# Side-chain changes in a minibinder against a Pseudonocardiaceae protein

The target was a putative pyridoxamine 5'-phosphate oxidase domain-containing protein from Pseudonocardiaceae: MLPDEVLALLAGRPVPGRWDPVIPLLTTDPDGVPRICLLSRAELDVGRHVVRCAVRSRRTSANLRRGGPAVLLVVGATTSFSVRARVGRTVHDDGGLGAELVVTEVEADSLGIPLRSMGFQVDEGLARAERWDDNEALFARLATPEAAALGGEETSA

The starting binder had 66 residues: MKIIAFRHPDNSVYANLEDGDETVFLEVYKDKSDKEALRLLKKLEDKVKAFLRKQGFNPDGLKIEA

Modelled complex:
């Protein structure tokens, strides 16, 4: 489960006229190089045991559809959280992909000094330009439990 | 509906079920040759077909794409 501080940092949606954190999502390109996609809380929905994200970048979407590991970087007041996950489900529509990230590990790095998250000033037109309302539809589709009975299994040698 | 498999740079093979605009993770195989991974994918196909029949669906259209 996610730590309470991570849940609090990811809860809610950006408010126009305020600063809001940038939440980097790391995936792996086919050549093994990490790819960074910058999300806001508008592209994230925290479930009981998973984090749902909405992505419109074509390359990051392709990485998520192939499955595999992903990492969210969540920066708190004095602690950096690496939320390590595996892609569980994806759904897509004409303009975006929703992915359910099943949390496998949360690495907390307490630096003993104040941290500042990367952030942005929420502009009035940003919600429309970034199609934030469309994200909610993707989250709703992901929240409907389906093929969970088939479950993920790891097979090693 | 199809089972899609990708070999990742760390030598793992991820198998996902794709149905239209949705995918779901099924299994991952670590450090398996292509021959061994294909054998595991065929076993996975049988498991998925059995599940689909149990749920009342026709599994005959299920394919493996690797």
């Amino acid at each position: 489960m996610l730590p309470d501080e991570v849940l609090a940092l990811l809860a809610g949606r950006p408010v126009p006229g305020r600063w809001d954190p940038v939440i980097p999502l790391l995936t792996t390109d086919p050549d093994g190089v990490p790819r960074i996609c910058l999300l806001s809380r508008a592209e994230l929905d925290v479930g009981r045991h998973v984090v749902r994200c909405a992505v419109r970048s074509r390359r990051t979407s392709a990485n998520l559809r192939r499955g595999g590991p992903a990492v969210l970087l969540v920066v708190g007041a004095t602690t950096s959280f690496s939320v390590r996950a595996r892609v569980g489900r994806t759904v897509h529509d004409d303009g975006g992909l929703g992915a359910e990230l099943v949390v496998t590990e949360v690495e907390a790095d307490s630096l003993g000094i104040p941290l500042r998250s990367m952030g942005f000033q929420v502009d009035e037109g940003l919600a429309r330009a970034e199609r934030w309302d469309d994200n909610e539809a993707l989250f709703a589709r992901l929240a409907t439990p389906e093929a969970a009975a088939l479950g993920g299994e790891e097979t090693s040698a | 509906m199809k089972i899609i498999a990708f070999r990742h740079p760390d030598n793992s093979v991820y198998a996902n079920l794709e149905d239209g605009d949705e995918t779901v993770f099924l299994e991952v195989y670590k450090d398996k040759s292509d021959k061994e991974a294909l054998r595991l994918l065929k076993k996975l196909e049988d498991k998925v077909k059995a599940f689909l029949r149990k749920q009342g669906f026709n599994p005959d259209g299920l394919k493996i794409e690797a």

The site centred on target residues R86 to H92, a strand that paired with the binder's third strand through backbone hydrogen bonds. Around it lay the target's R65 to P69 segment, R141 and the loop containing L150. All structures and outcomes here are computed predictions, and real binding may differ.

Each step changed the template, meaning the best binder so far.

## Step 1: E22->L and L44->K

Binder E22 formed salt bridges with target R89 and R141 and packed against target V91, while L44, in the binder's helix, had no steady target contact. With both replaced, predicted binding was stronger, and this became the template.

The leucine only grazed target T90, V91 and A147, and the lysine found no partner. Binder D21 gained a backbone hydrogen bond to target H92, while binder T23 and V24 each lost a contact. These differences do not explain the gain.

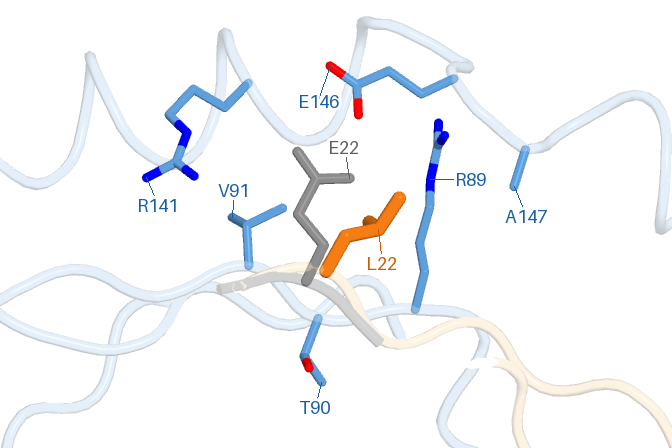
E22->L near target R89, V91 and R141, with the old side chain gray, the new one orange and target residues blue. These views use one predicted model apiece and draw its polar contacts as dashes; only those that persist from model to model count as bonds in the text.

## Step 2: F25->L

In the binder's third strand, F25 packed against target R86 and G88 and shared a backbone hydrogen bond with G88. Leucine made predicted binding weaker, and F25 stayed.

Those contacts survived, and binder N16 and T23 gained hydrogen bonds, though binder Y14 left target P69. A flat ring may cover this glycine-containing patch better than a branched chain.

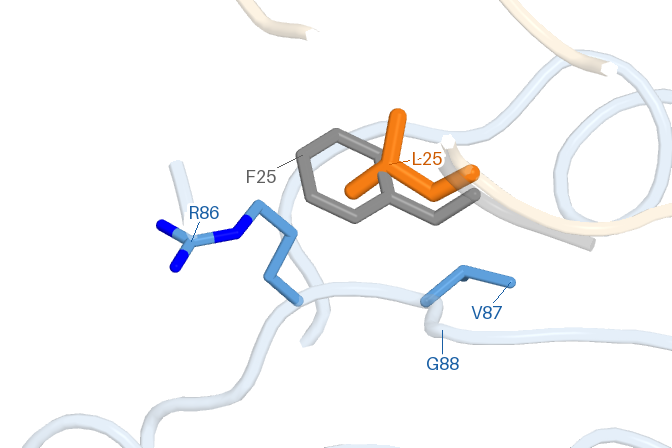
F25->L beside target R86, V87 and G88.

## Step 3: F6->W and H8->N

On the binder's first strand, F6 packed against target R66, and H8 brushed target residues R66 to P69. Predicted binding was much weaker after the two changes, which were dropped.

No reliable pose emerged. Tryptophan may have been too bulky, but the loss of histidine could also have mattered.

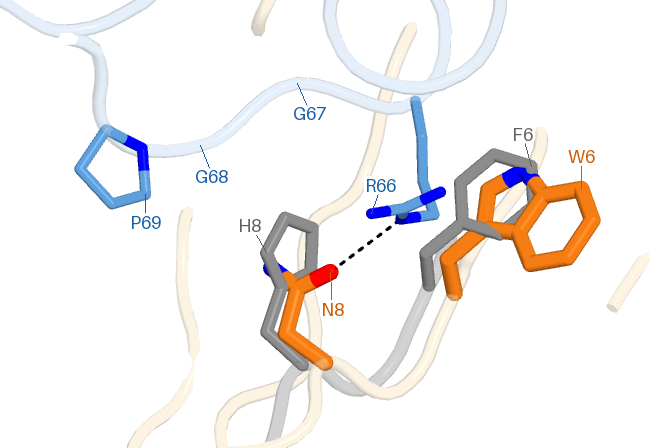
F6->W and H8->N near target R66 to P69.

## Step 4: Y14->E and K44->F

Y14, on the binder's second strand, rested against target G68, P69 and R86; binder K44 had no lasting contact. The pair gave much weaker predicted binding and was discarded.

The binder could not be placed confidently. Exchanging a broad ring for a charge plausibly cost packing, although the helix change may have contributed.

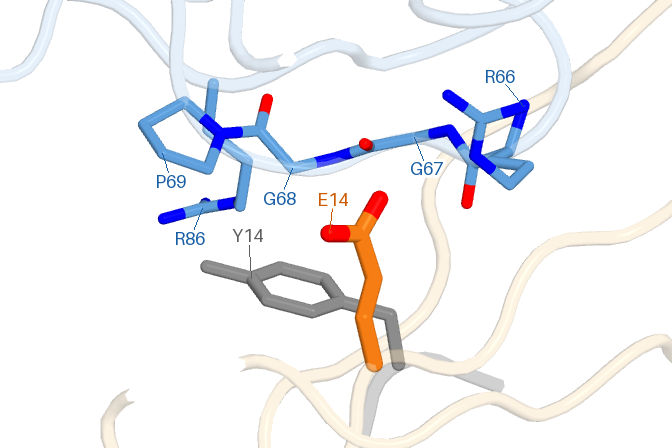
Y14->E laid onto the earlier pose, near target G68, P69 and R86.

## Step 5: F25->W and E27->K

This step enlarged the binder ring lying on target R86 and G88 and reversed the charge of binder E27, which had no steady partner. Predicted binding became far weaker, so the template stood.

The pose was uncertain. Crowding by tryptophan and repulsion between lysine and the site's arginines are both possible causes.

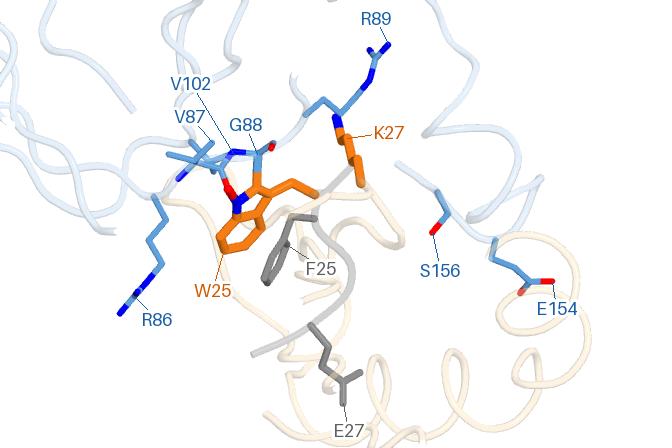
F25->W and E27->K near target R86, G88, E154 and S156.

## Step 6: E18->T and L26->Y

Binder E18, on the second strand, formed a salt bridge with target R65, while binder L26 lightly contacted target L150. The variant was predicted to bind much more weakly and was set aside.

It had no dependable pose. Threonine cannot form a salt bridge, but its effect could not be separated from the tyrosine's.

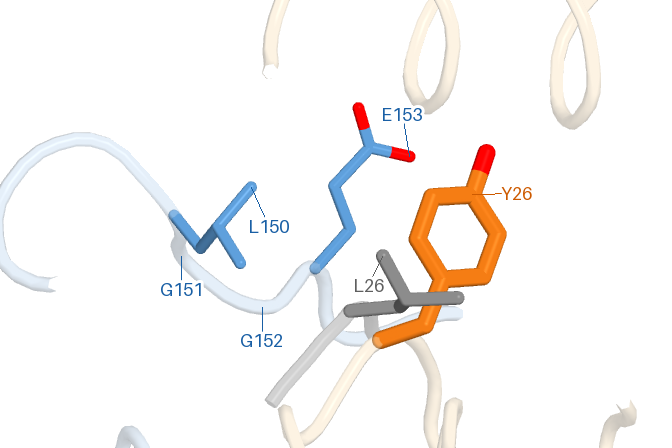
L26->Y beside target L150 to E153.

## Step 7: P9->D

P9 sat in a binder loop against target G32. This single change left predicted binding far weaker, and proline was retained.

No convincing complex formed in the prediction. Proline may hold the loop in shape, and aspartate could also be repelled by nearby target D29 and D31.

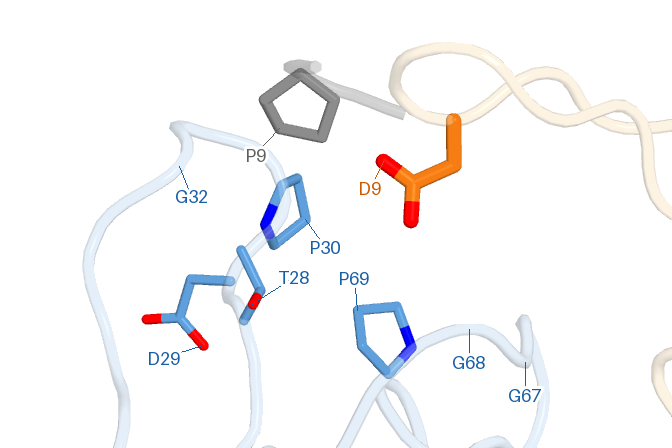
P9->D laid onto the earlier pose, near target D29, P30 and G32.

## Step 8: L26->Y and L40->K

Binder L26, at the fringe of target L150, was changed along with L40, a binder helix residue without steady target contact. Much weaker predicted binding ruled out the pair.

Placement was again unreliable. Tyrosine at 26 was shared with step 6, making it a suspect, though lysine at 40 might have disturbed the binder's own fold.

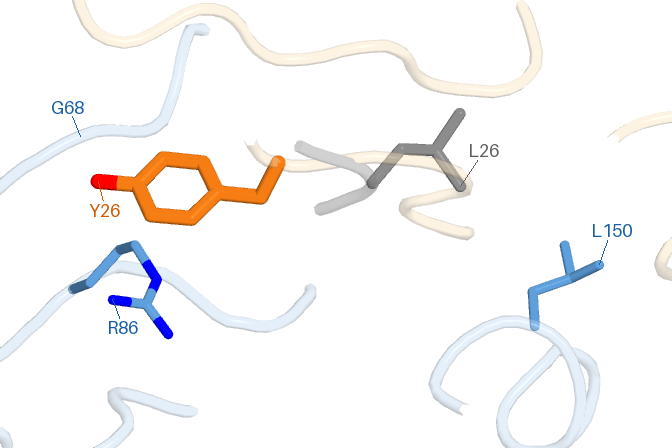
L26->Y laid onto the earlier pose, near target L150.

## Step 9: E27->G

E27, on the binder's third strand, made no persistent target contact. Removing its side chain made predicted binding stronger, and the variant became the template.

Glycine made no steady contact either, but the pose shifted: binder N16 gained a hydrogen bond to the backbone of target R65, and binder Y14 left target P69. Removing bulk or charge near target E154 may have allowed this adjustment.

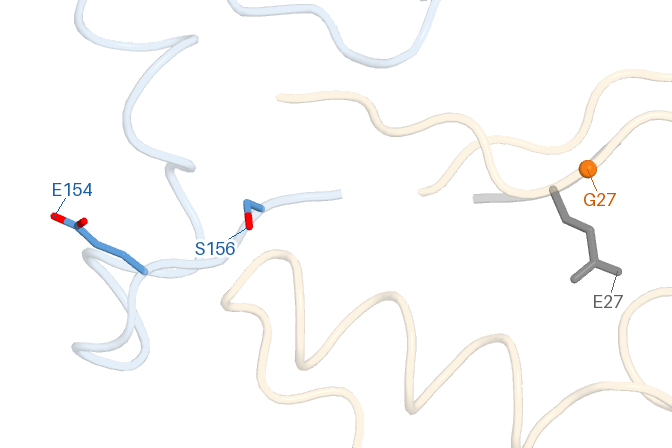
E27->G near target E154 and S156.

## Step 10: P9->V and Q55->M

Binder P9 lay against target G32, and Q55, in the binder's helix, hydrogen-bonded to target R89. Together the replacements gave far weaker predicted binding, and neither was kept.

No pose could be trusted. The result fits a need for proline, as step 7 suggested, but methionine also lacks glutamine's hydrogen-bonding amide.

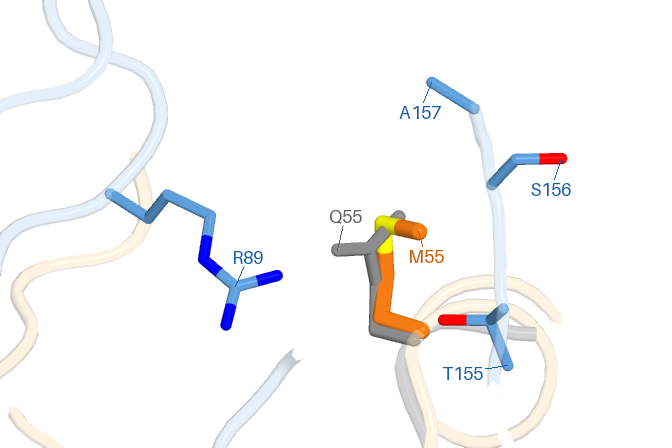
Q55->M laid onto the earlier pose, near target R89.

## Step 11: D19->E

D19, on the binder's second strand, had no regular target partner. Predicted binding was essentially unchanged with glutamate, so the template was left alone.

The longer side chain kept the same charge and likewise found no partner, which probably explains the indifference.

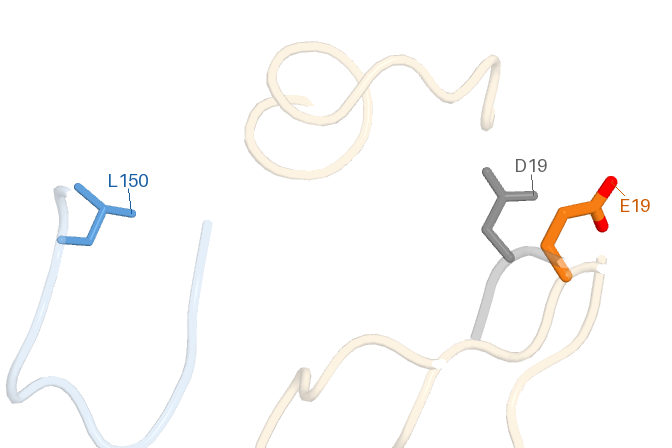
D19->E with target L150.

## Step 12: E18->W and F25->V

These changes replaced the binder's salt-bridge partner for target R65 and its ring over target R86 and G88. Predicted binding was weaker, and both were rejected.

In a shifted pose, tryptophan packed against target R65. Valine kept the backbone bond to target G88 but packed on target G67 and V87 instead. Binder N16 and D21 each lost a hydrogen bond. The new packing apparently did not repay these losses.

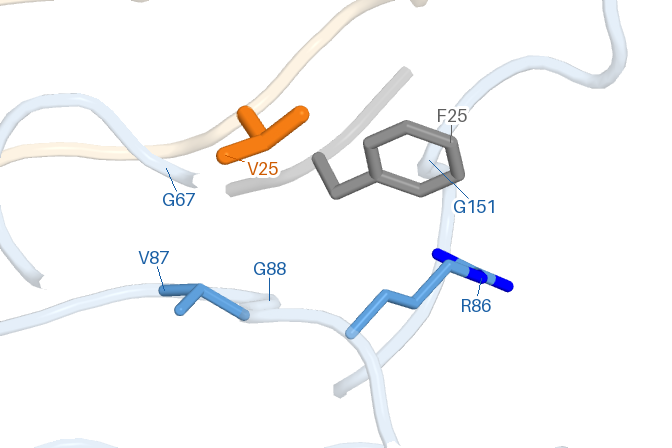
F25->V near target G67, R86, V87 and G88.

## Step 13: V24->H

V24, on the binder's third strand, made only glancing contact with target G88 and R89. Histidine gave weaker predicted binding and was not adopted.

It packed against target R89, and binder Y29 reached target E153, so the contacts do not explain the decline. Valine's preference for strands may have mattered more.

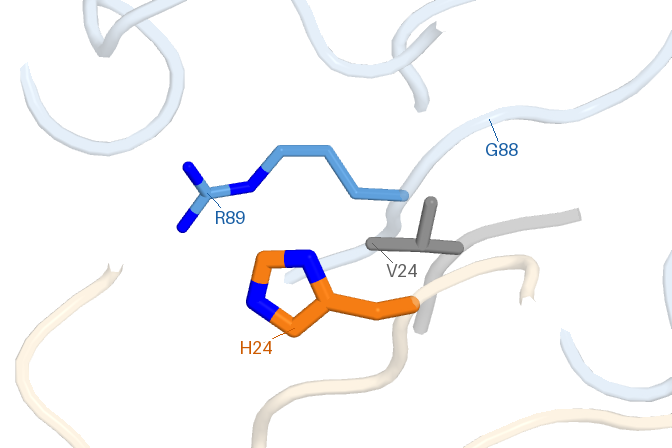
V24->H beside target G88 and R89.

## Step 14: E18->K

Here binder E18, the partner of target R65, was changed alone. Reversing its charge made predicted binding weaker, so glutamate remained.

Lysine had no steady contact, and binder N16 lost its hydrogen bond to the backbone of target R65. Together with steps 6 and 12, this suggests that an acid suits the position.

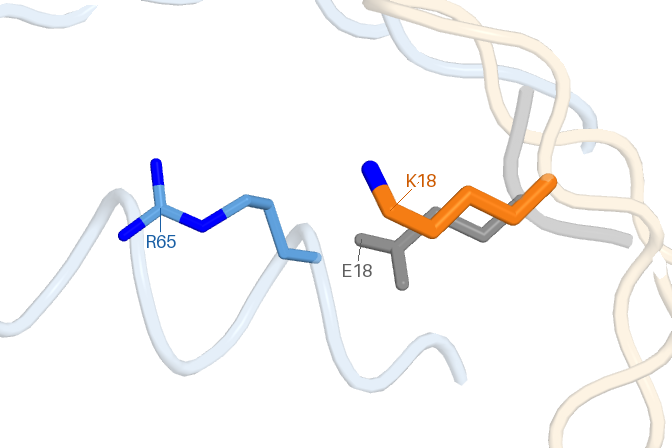
E18->K near target R65.

## Step 15: F6->V and Q55->N

Binder F6 lay on target R66, and binder Q55 hydrogen-bonded to target R89. With both shortened, predicted binding was weaker, and the template was unchanged.

The pose moved. Valine still touched target R66, but asparagine turned to target T144 and E146, perhaps being too short for R89. Binder N16 lost its bond to target R65, and new contacts, including a salt bridge from binder K44 to target E153, apparently did not compensate.

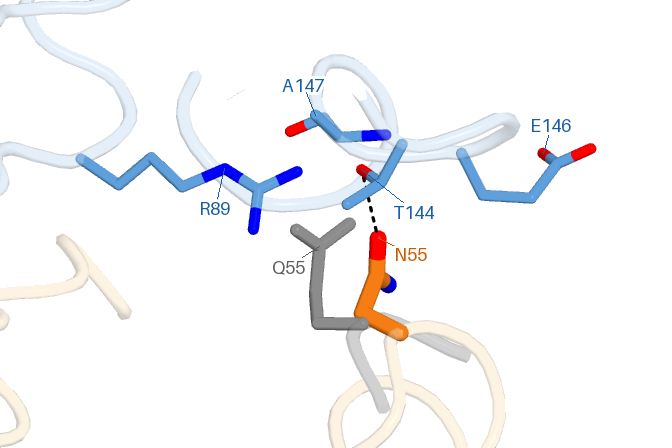
Q55->N near target R89, T144 and E146, with the old binder laid onto the new pose.

## Step 16: F6->N and L22->E

Binder F6 packed against target R66, and binder L22 against target V91. Predicted binding was stronger with the two polar replacements, and both were kept.

The pose shifted, and binder N16 lost its bond to target R65. Asparagine kept the packing on target R66 and added a hydrogen bond to its backbone. Glutamate restored the salt bridges to target R89 and R141 while still touching V91. Either change could account for the gain.

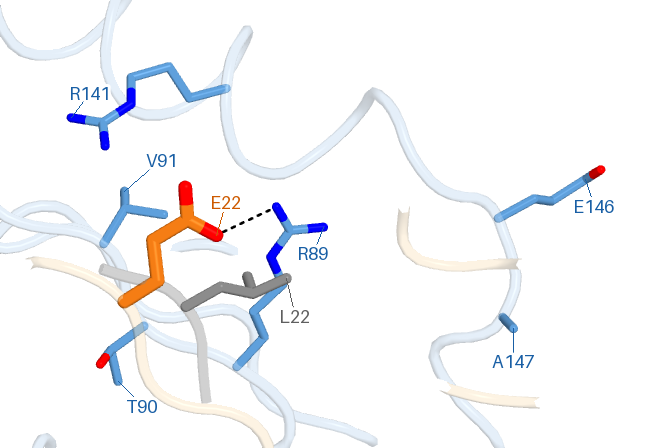
L22->E near target R89, V91 and R141.

## The resulting design

The best design came from step 16: MKIIANRHPDNSVYANLEDGDETVFLGVYKDKSDKEALRLLKKKEDKVKAFLRKQGFNPDGLKIEA

It differed from the start by F6->N, E27->G and L44->K. Its predicted binding was much stronger, and its interface was modelled with confidence.

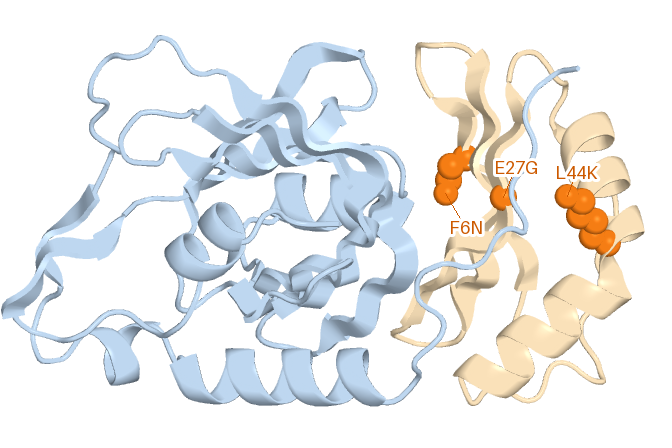
The whole final complex, with the target pale blue, the binder pale orange and side chains that differ from the start as orange spheres.

## What this target wants from a binder

The predictions favor a strand that pairs, through binder D21, T23 and F25, with the backbone of target H92, T90 and G88. Acids at binder positions 18, 21 and 22 meet target R65, R89 and R141. The evidence is clearest at 18; position 22 also accepted leucine.

Among the packing residues, the predictions favor proline at binder position 9 against target G32, phenylalanine at 25 over target R86 and G88, and valine at 24. Glycine was preferred to glutamate at 27. Other binder residues are supported only by paired changes or by their contacts: Y14 on target G68 and R86, F51 on target L150, Q55 bonding to target R89, and N6, H8 and N16 bonding to the backbone of target R66 or G67.

The predictions argue against aspartate at binder position 9, lysine at 18, histidine at 24 and leucine at 25. Larger rings at 6, 25 and 26 also look risky, although none was tested alone.